Q: Which surface of the target does this nanobody cover? The target is a TRAM domain-containing protein from Haloferax, possibly one domain of it.

Target sequence: MSQIASKNSPDTFTIVNEVNDHGAATLRGDNGSTYHVTSYENSSFRDYLANHHAGDRVRMDIVRAGVRANVWRVSALYPGADE

Starting nanobody sequence: QVQLQESGGGLVQAGGSLRLSCAASGSLSDDDVAGWYRQAPGKQREFVAISYREQTGYAGSVKGRFTISRDNAKNTVYLQMNSLEPEDTAVYYCNVNQGDNEYWGQGTQVTVSA

Here is the predicted structure of the unmutated complex.
């Protein structure tokens, strides 16, 4: 099972770099790994994430979007779970 | 294909409450992403609330005061706004993402007087 696969509970991420004008953001997982988000299942997911600031925690599912790059796509949100 | 129509806006004094409704012309399901946005004069449209798969989320400035809800049987999304402040004055827009399609309403004016 890939470590990027969804679990029974959604992963929680800390925002390192806020969503910029191109939709890109940088997240940190609980294990200290860094994830670069560049795409979203829909515009509402991007808008929700963009309403967060560096240091905020957000629960969501991400899937790898690049073959060789550390780039990720937001595939689900858990808004009620992010504090 | 889907048309959204907001209603329930108006003039209210600070501390008051309003309930906005957004009627959709088509069927809504839990997998559809429903939300509310607002735009004050001279400012960019900003996120207010999201409803997705029975979960809800809010902008920090409205958390605890605003509640989004939906009734899929009536194809309607609601925004209950309590403890209104003058800074909440804006045109409020309903938004629905349904598959690859995004729909916006025409907006309803909310004005909060001191």
């Amino acid at each position: 099972m890939s470590q990027i696969a969804s679990k029974n509970s959604p992963d929680t991420f800390t925002i390192v770099n806020e969503v910029n004008d191109h939709g890109a953001a940088t997240l940190r997982g609980d294990n200290g790994s860094t994830y670069h988000v560049t795409s979203y299942e829909n515009s509402s997911f991007r808008d929700y994430l963009a309403n967060h600031h560096a240091g905020d925690r957000v629960r969501m599912d991400i899937v790898r979007a690049g073959v060789r790059a550390n780039v990720w796509r937001v595939s689900a949100l858990y808004p009620g779970a992010d504090e | 294909q889907v048309q959204l129509q907001e209603s329930g806006g108006g003039l209210v004094q600070a501390g008051g409450s309003l309930r906005l409704s957004c009627a959709a012309s088509g069927s809504l399901s839990d997998d559809d992403v429903a939300g509310w946005y607002r735009q004050a004069p001279g400012k960019q449209r900003e996120f207010v609330a999201i409803s997705y798969r029975e979960q809800t989320g809010y902008a920090g400035s409205v958390k605890g005061r605003f509640t989004i809800s939906r009734d899929n049987a009536k194809n309607t999304v609601y925004l209950q706004m309590n403890s209104l402040e003058p800074e909440d004055t804006a045109v409020y827009y309903c938004n629905v993402n349904q598959g690859d399609n995004e729909y916006w309403g025409q907006g309803t004016q909310v004005t909060v007087s001191a």

A: It covers a short helix and a stretch near the C-terminus. The target's N42 leads into the helix, which presents S43, S44, F45, D47, Y48 and N51, while Y78, P79 and G80 lie in a loop alongside. The nanobody's CDR3 meets the start of the helix, framework residues lie along it, and CDR2 reaches the loop. Numbering is sequential along each chain, not an antibody scheme.

All structures and effects on binding here are computed, with no experimental measurement behind them. Each mutant is compared with the baseline, the best design up to that point.

Q: What does Y52->L/T56->I do in CDR2?

A: The mutant ranks worse. Leucine keeps the tyrosine's contact with the target's F45 and adds L77, but the backbone hydrogen bond from binder position 56 to the target's G80 disappears. The binder's V33 also loses the target's S44. Either substitution could be responsible.

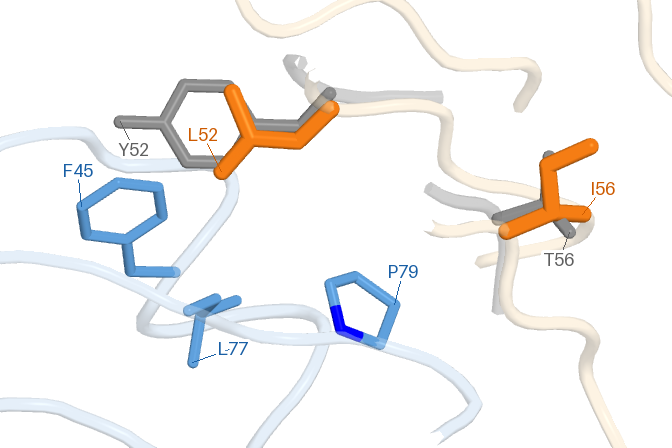
Y52->L/T56->I near the target's F45, L77 and P79, with old side chains gray, new ones orange and target residues blue. Only one of the repeated predictions is pictured each time, with dashes for its possible hydrogen bonds; the description keeps to bonds found in a majority of the models.

Q: And N97->D/E102->G in CDR3?

A: Computed binding drops sharply, and the binder cannot be placed reliably. In the baseline, N97 hydrogen-bonds to the target's S43 and S44, and E102 to S43. Glycine has no side chain to offer that serine, though this pair alone cannot show which change matters.

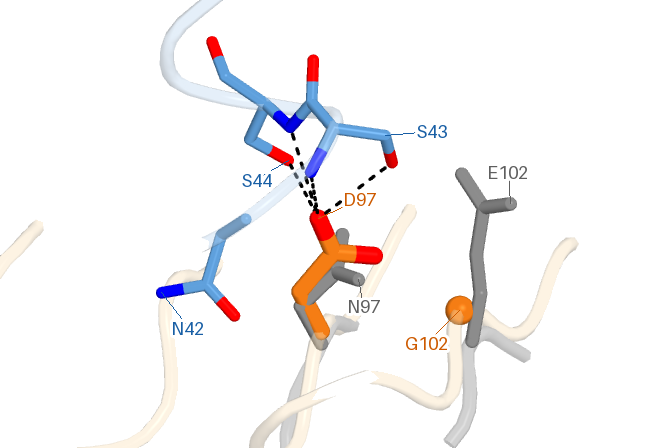
N97->D/E102->G beside the target's N42, S43 and S44.

Q: How does Q55->F/N97->D fare?

A: It ranks better and becomes the baseline. F55 lies against the target's Y78 and P79 as glutamine did, now with a ring suited to aromatic and proline surfaces. D97 keeps the bonds to S43 and S44 and adds others to N42 and to the backbone of both serines. A carboxylate suits the start of a helix, where backbone NH groups lack partners.

The gain belongs to the pair. Since aspartate is accommodated here, E102->G looks the likelier cause of the previous drop.

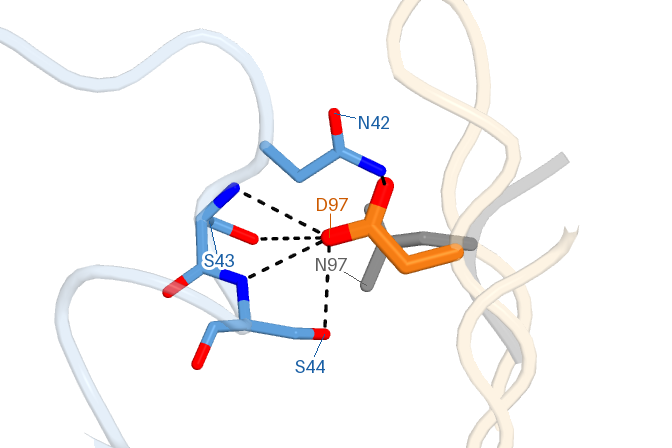
N97->D with the target's N42, S43 and S44.

Q: What about D97->S?

A: This ranks far worse. Serine only grazes the target's N42 and S44, and the aspartate's hydrogen bonds are gone. It is probably too short to reach the same partners.

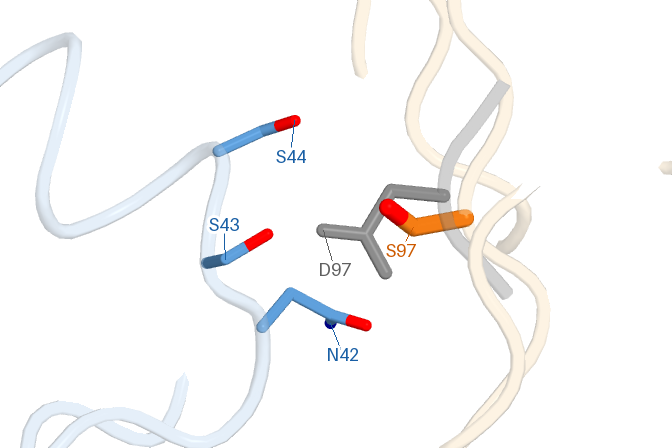
D97->S next to the target's N42, S43 and S44.

Q: What happens with N95->I, also in CDR3?

A: The ranking hardly moves, so the baseline stays. Isoleucine cannot make the asparagine's hydrogen bond to the target's S44, and the binder's D97 loses its bonds to that serine too. The binder's Y37 picks up a bond to S44, however, which may compensate.

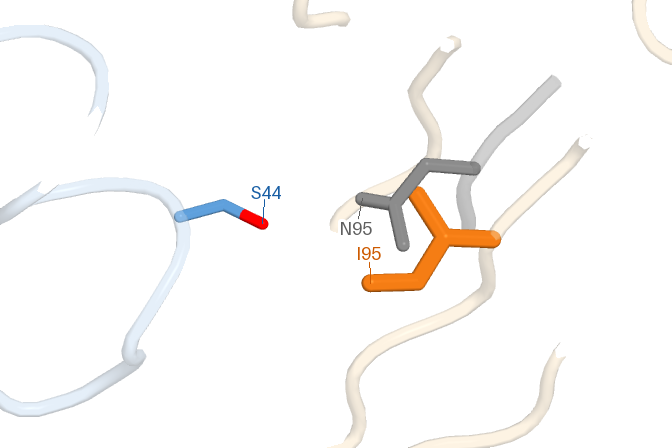
N95->I beside the target's S44.

Q: And T56->N/G99->E?

A: Computed binding falls steeply, with no dependable model of the complex. In this baseline, T56 only brushes the target's P79 and G80, and G99 its E41 and N42. A new glutamate near E41 might be repelled, but such light contacts do not settle the cause.

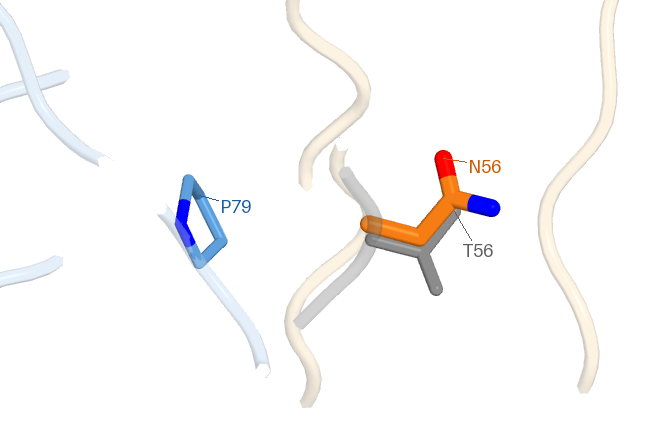
T56->N near the target's P79.

Q: What does D97->Q give?

A: A much worse ranking, and no clear binding arrangement. Glutamine can form hydrogen bonds, but it is longer than aspartate and uncharged. The site at the target's N42, S43 and S44 seems to need a particular reach as well as polarity.

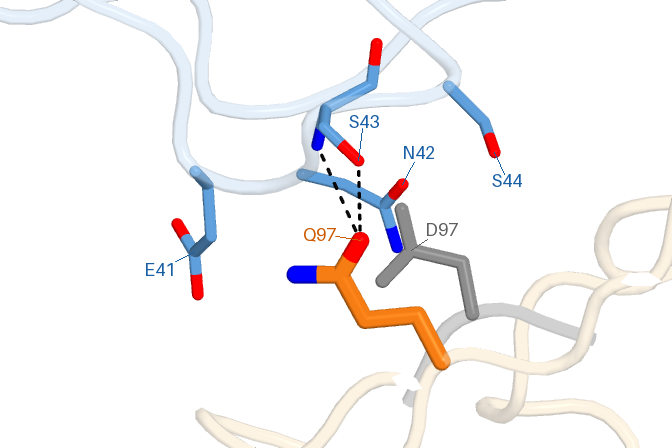
D97->Q with the target's E41, N42, S43 and S44.

Q: How about F55->Y/D97->N?

A: It ranks about level, and the baseline is kept. Tyrosine covers the target's Y78 and P79 as phenylalanine does. Asparagine retains hydrogen bonds to S43 and S44 but gives up those to N42 and the serines' backbone. This suggests that size and shape at binder position 97 matter more than charge, and that the ring at 55 may account for much of the earlier gain.

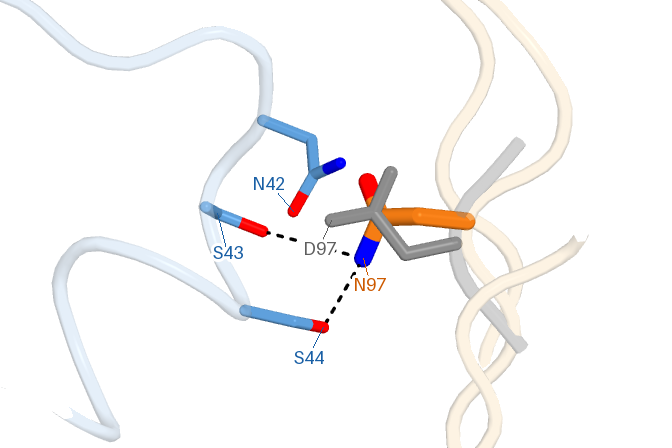
D97->N facing the target's N42, S43 and S44.

Q: What is the effect of Y52->H?

A: Computed binding goes down. The baseline's tyrosine rests against the target's F45 and L77, whereas histidine reaches only F45. A smaller, more polar ring probably covers this hydrophobic patch less well. New contacts elsewhere, including a backbone hydrogen bond from the binder's G60 to the target's N51, do not make up for it.

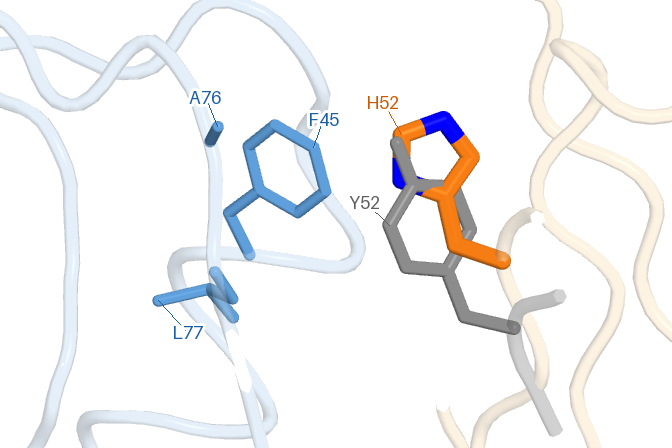
Y52->H near the target's F45, A76 and L77.

Q: And E54->G in CDR2?

A: The mutant ranks better and is carried forward as the baseline. Neither residue touches the target consistently, so contacts do not explain the gain. Glycine may let the loop turn more easily, or removing a negative charge may help against an acidic target.

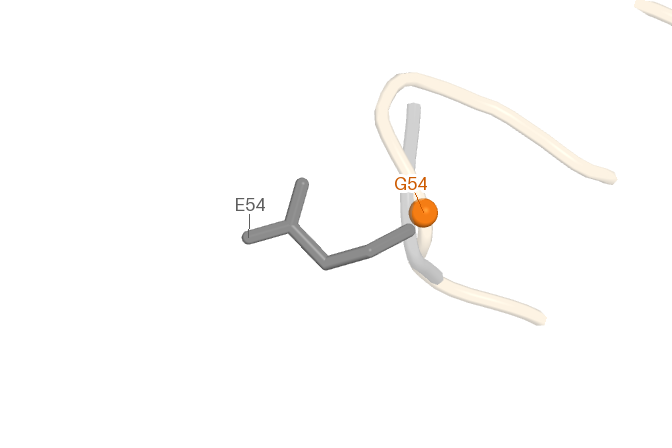
E54->G, with no target residue close enough to be drawn.

Q: What comes of G57->L, further along CDR2?

A: Computed binding goes down a long way, and the binder's position becomes uncertain. Glycine sits just at the edge of contact with the target's Y48 and P79. There may be no room for a side chain, or the binder's backbone may need glycine's flexibility.

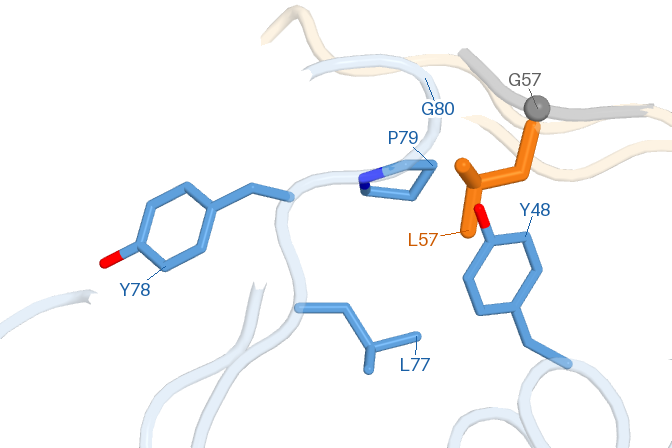
G57->L laid onto the earlier design's pose, with the target's Y48, L77, Y78, P79 and G80.

Q: How does F55->V/N95->H compare?

A: It ranks far worse, with no trustworthy placement on the target. Valine replaces a ring spanning the target's Y78, P79 and A81, while histidine brings bulk to where asparagine bonds with S44. Lost coverage and crowding are both plausible, and the pair does not separate them.

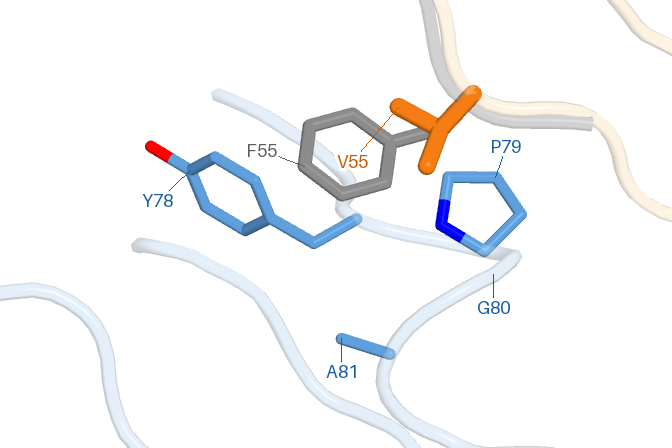
F55->V beside the target's Y78, P79, G80 and A81.

Q: And R53->Y/D97->Y?

A: There is a large fall in computed binding. Y97 still touches the target's N42 and S44 and bonds to S43, but the hydrogen bonds to N42 and S44 are lost. The binder's D100 also ends up near the target's E41, a like charge. R53 only skims the target's A76 and Y53 makes no lasting contact, so position 97 is the stronger suspect.

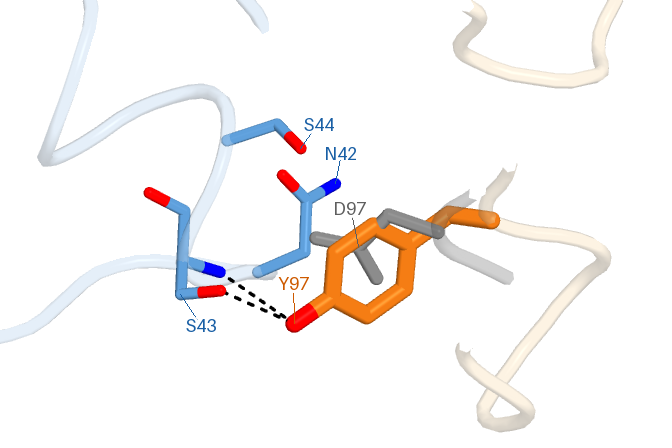
D97->Y with the target's N42, S43 and S44.

Q: What does I50->L do in CDR2?

A: Computed binding goes up, making this the new baseline. Isoleucine touches the target's Y48 and P79, and leucine only Y48. The binder's G60 gains a backbone hydrogen bond to the target's N51, while its N95 loses the bond to S44. Leucine branches further from the backbone, which may let the binder settle better along the helix, though the contacts show a trade with no obvious advantage.

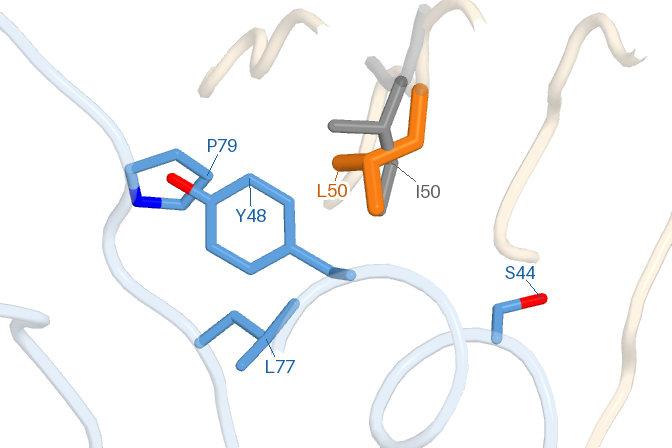
I50->L among the target's S44, Y48, L77 and P79.

Q: What about D97->K/E102->R?

A: The mutant ranks far worse and finds no settled position. Both acidic residues that accept hydrogen bonds around the target's S43 become long, positive donors. Although the target's E41 is nearby, the start of a helix generally favors negative charge, which may explain the result.

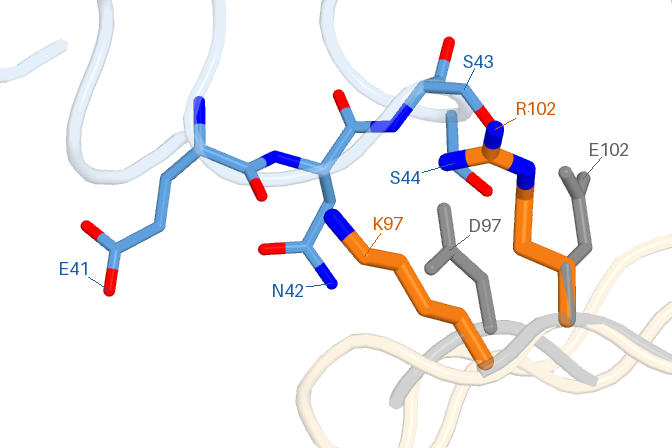
D97->K/E102->R laid onto the earlier design's pose, with the target's E41, N42, S43 and S44.

Q: And V33->F in CDR1?

A: Computed binding is much lower, and no reliable complex emerges. Valine fits against the target's S44, close to where CDR3 meets the helix. A phenyl ring is probably too large for that space.

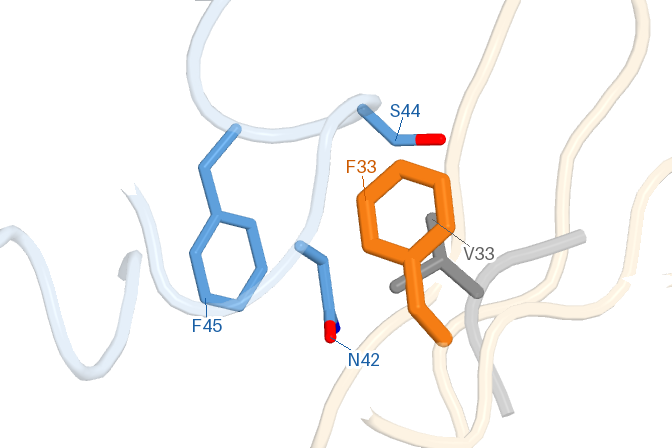
V33->F near the target's N42, S44 and F45.

Q: How does G57->Y turn out?

A: It ranks far worse. Where glycine scarcely meets the target, tyrosine touches Y48, N51, H52, P79 and E83 and hydrogen-bonds to the backbone of N51. But the binder's F47 loses the target's Y48, its Y52 loses A76, and its G60 loses the bond to N51. As with leucine, a bulky side chain here seems to disturb the surrounding fit, whatever contacts it adds.

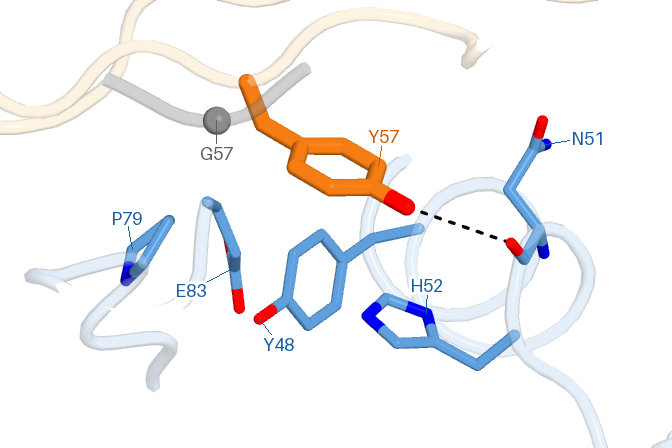
G57->Y with the target's Y48, N51, H52, P79 and E83.

Q: Which design is best overall?

A: The one carrying I50->L/E54->G/Q55->F/N97->D. It ranks far better than the starting nanobody, and its interface is predicted with confidence.

Final sequence: QVQLQESGGGLVQAGGSLRLSCAASGSLSDDDVAGWYRQAPGKQREFVALSYRGFTGYAGSVKGRFTISRDNAKNTVYLQMNSLEPEDTAVYYCNVDQGDNEYWGQGTQVTVSA

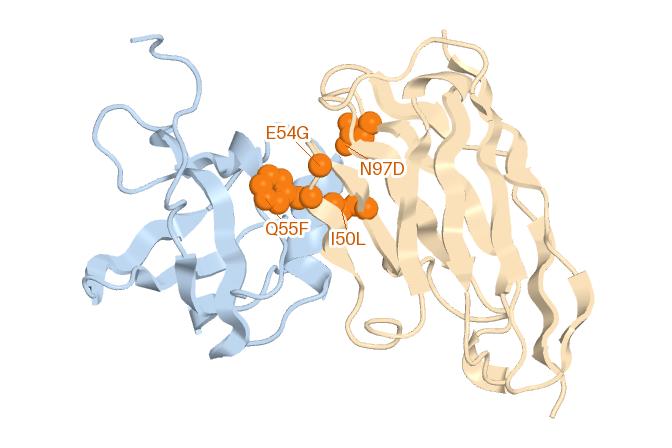
The final complex, with the target pale blue, the binder pale orange and side chains that differ from the start as orange spheres.

Q: What does this target want from a binder?

A: At the start of the helix, the predictions favor a compact hydrogen-bond acceptor at binder position 97, facing the target's N42, S43 and S44. Aspartate serves, and asparagine appears comparable. The binder's E102 also bonds to S43 and seems worth keeping, whereas the bond from N95 looks dispensable.

On the hydrophobic surface, they favor an aromatic ring at binder position 55 against the target's Y78 and P79, tyrosine at 52 against F45, A76 and L77, and leucine at 50 against Y48. Glycine is preferred to glutamate at 54, with no direct contact to explain it. In the framework, the binder's Y37 bonds to the target's D47, its F47 meets Y48 and N51, and its G60 bonds to N51, though none of these is varied.

The predictions argue against bulk in place of the binder's V33 or G57, against shorter or longer side chains at 97, and against turning 97 and 102 positive together. They favor side chains that fit the available space and leave neighboring contacts intact.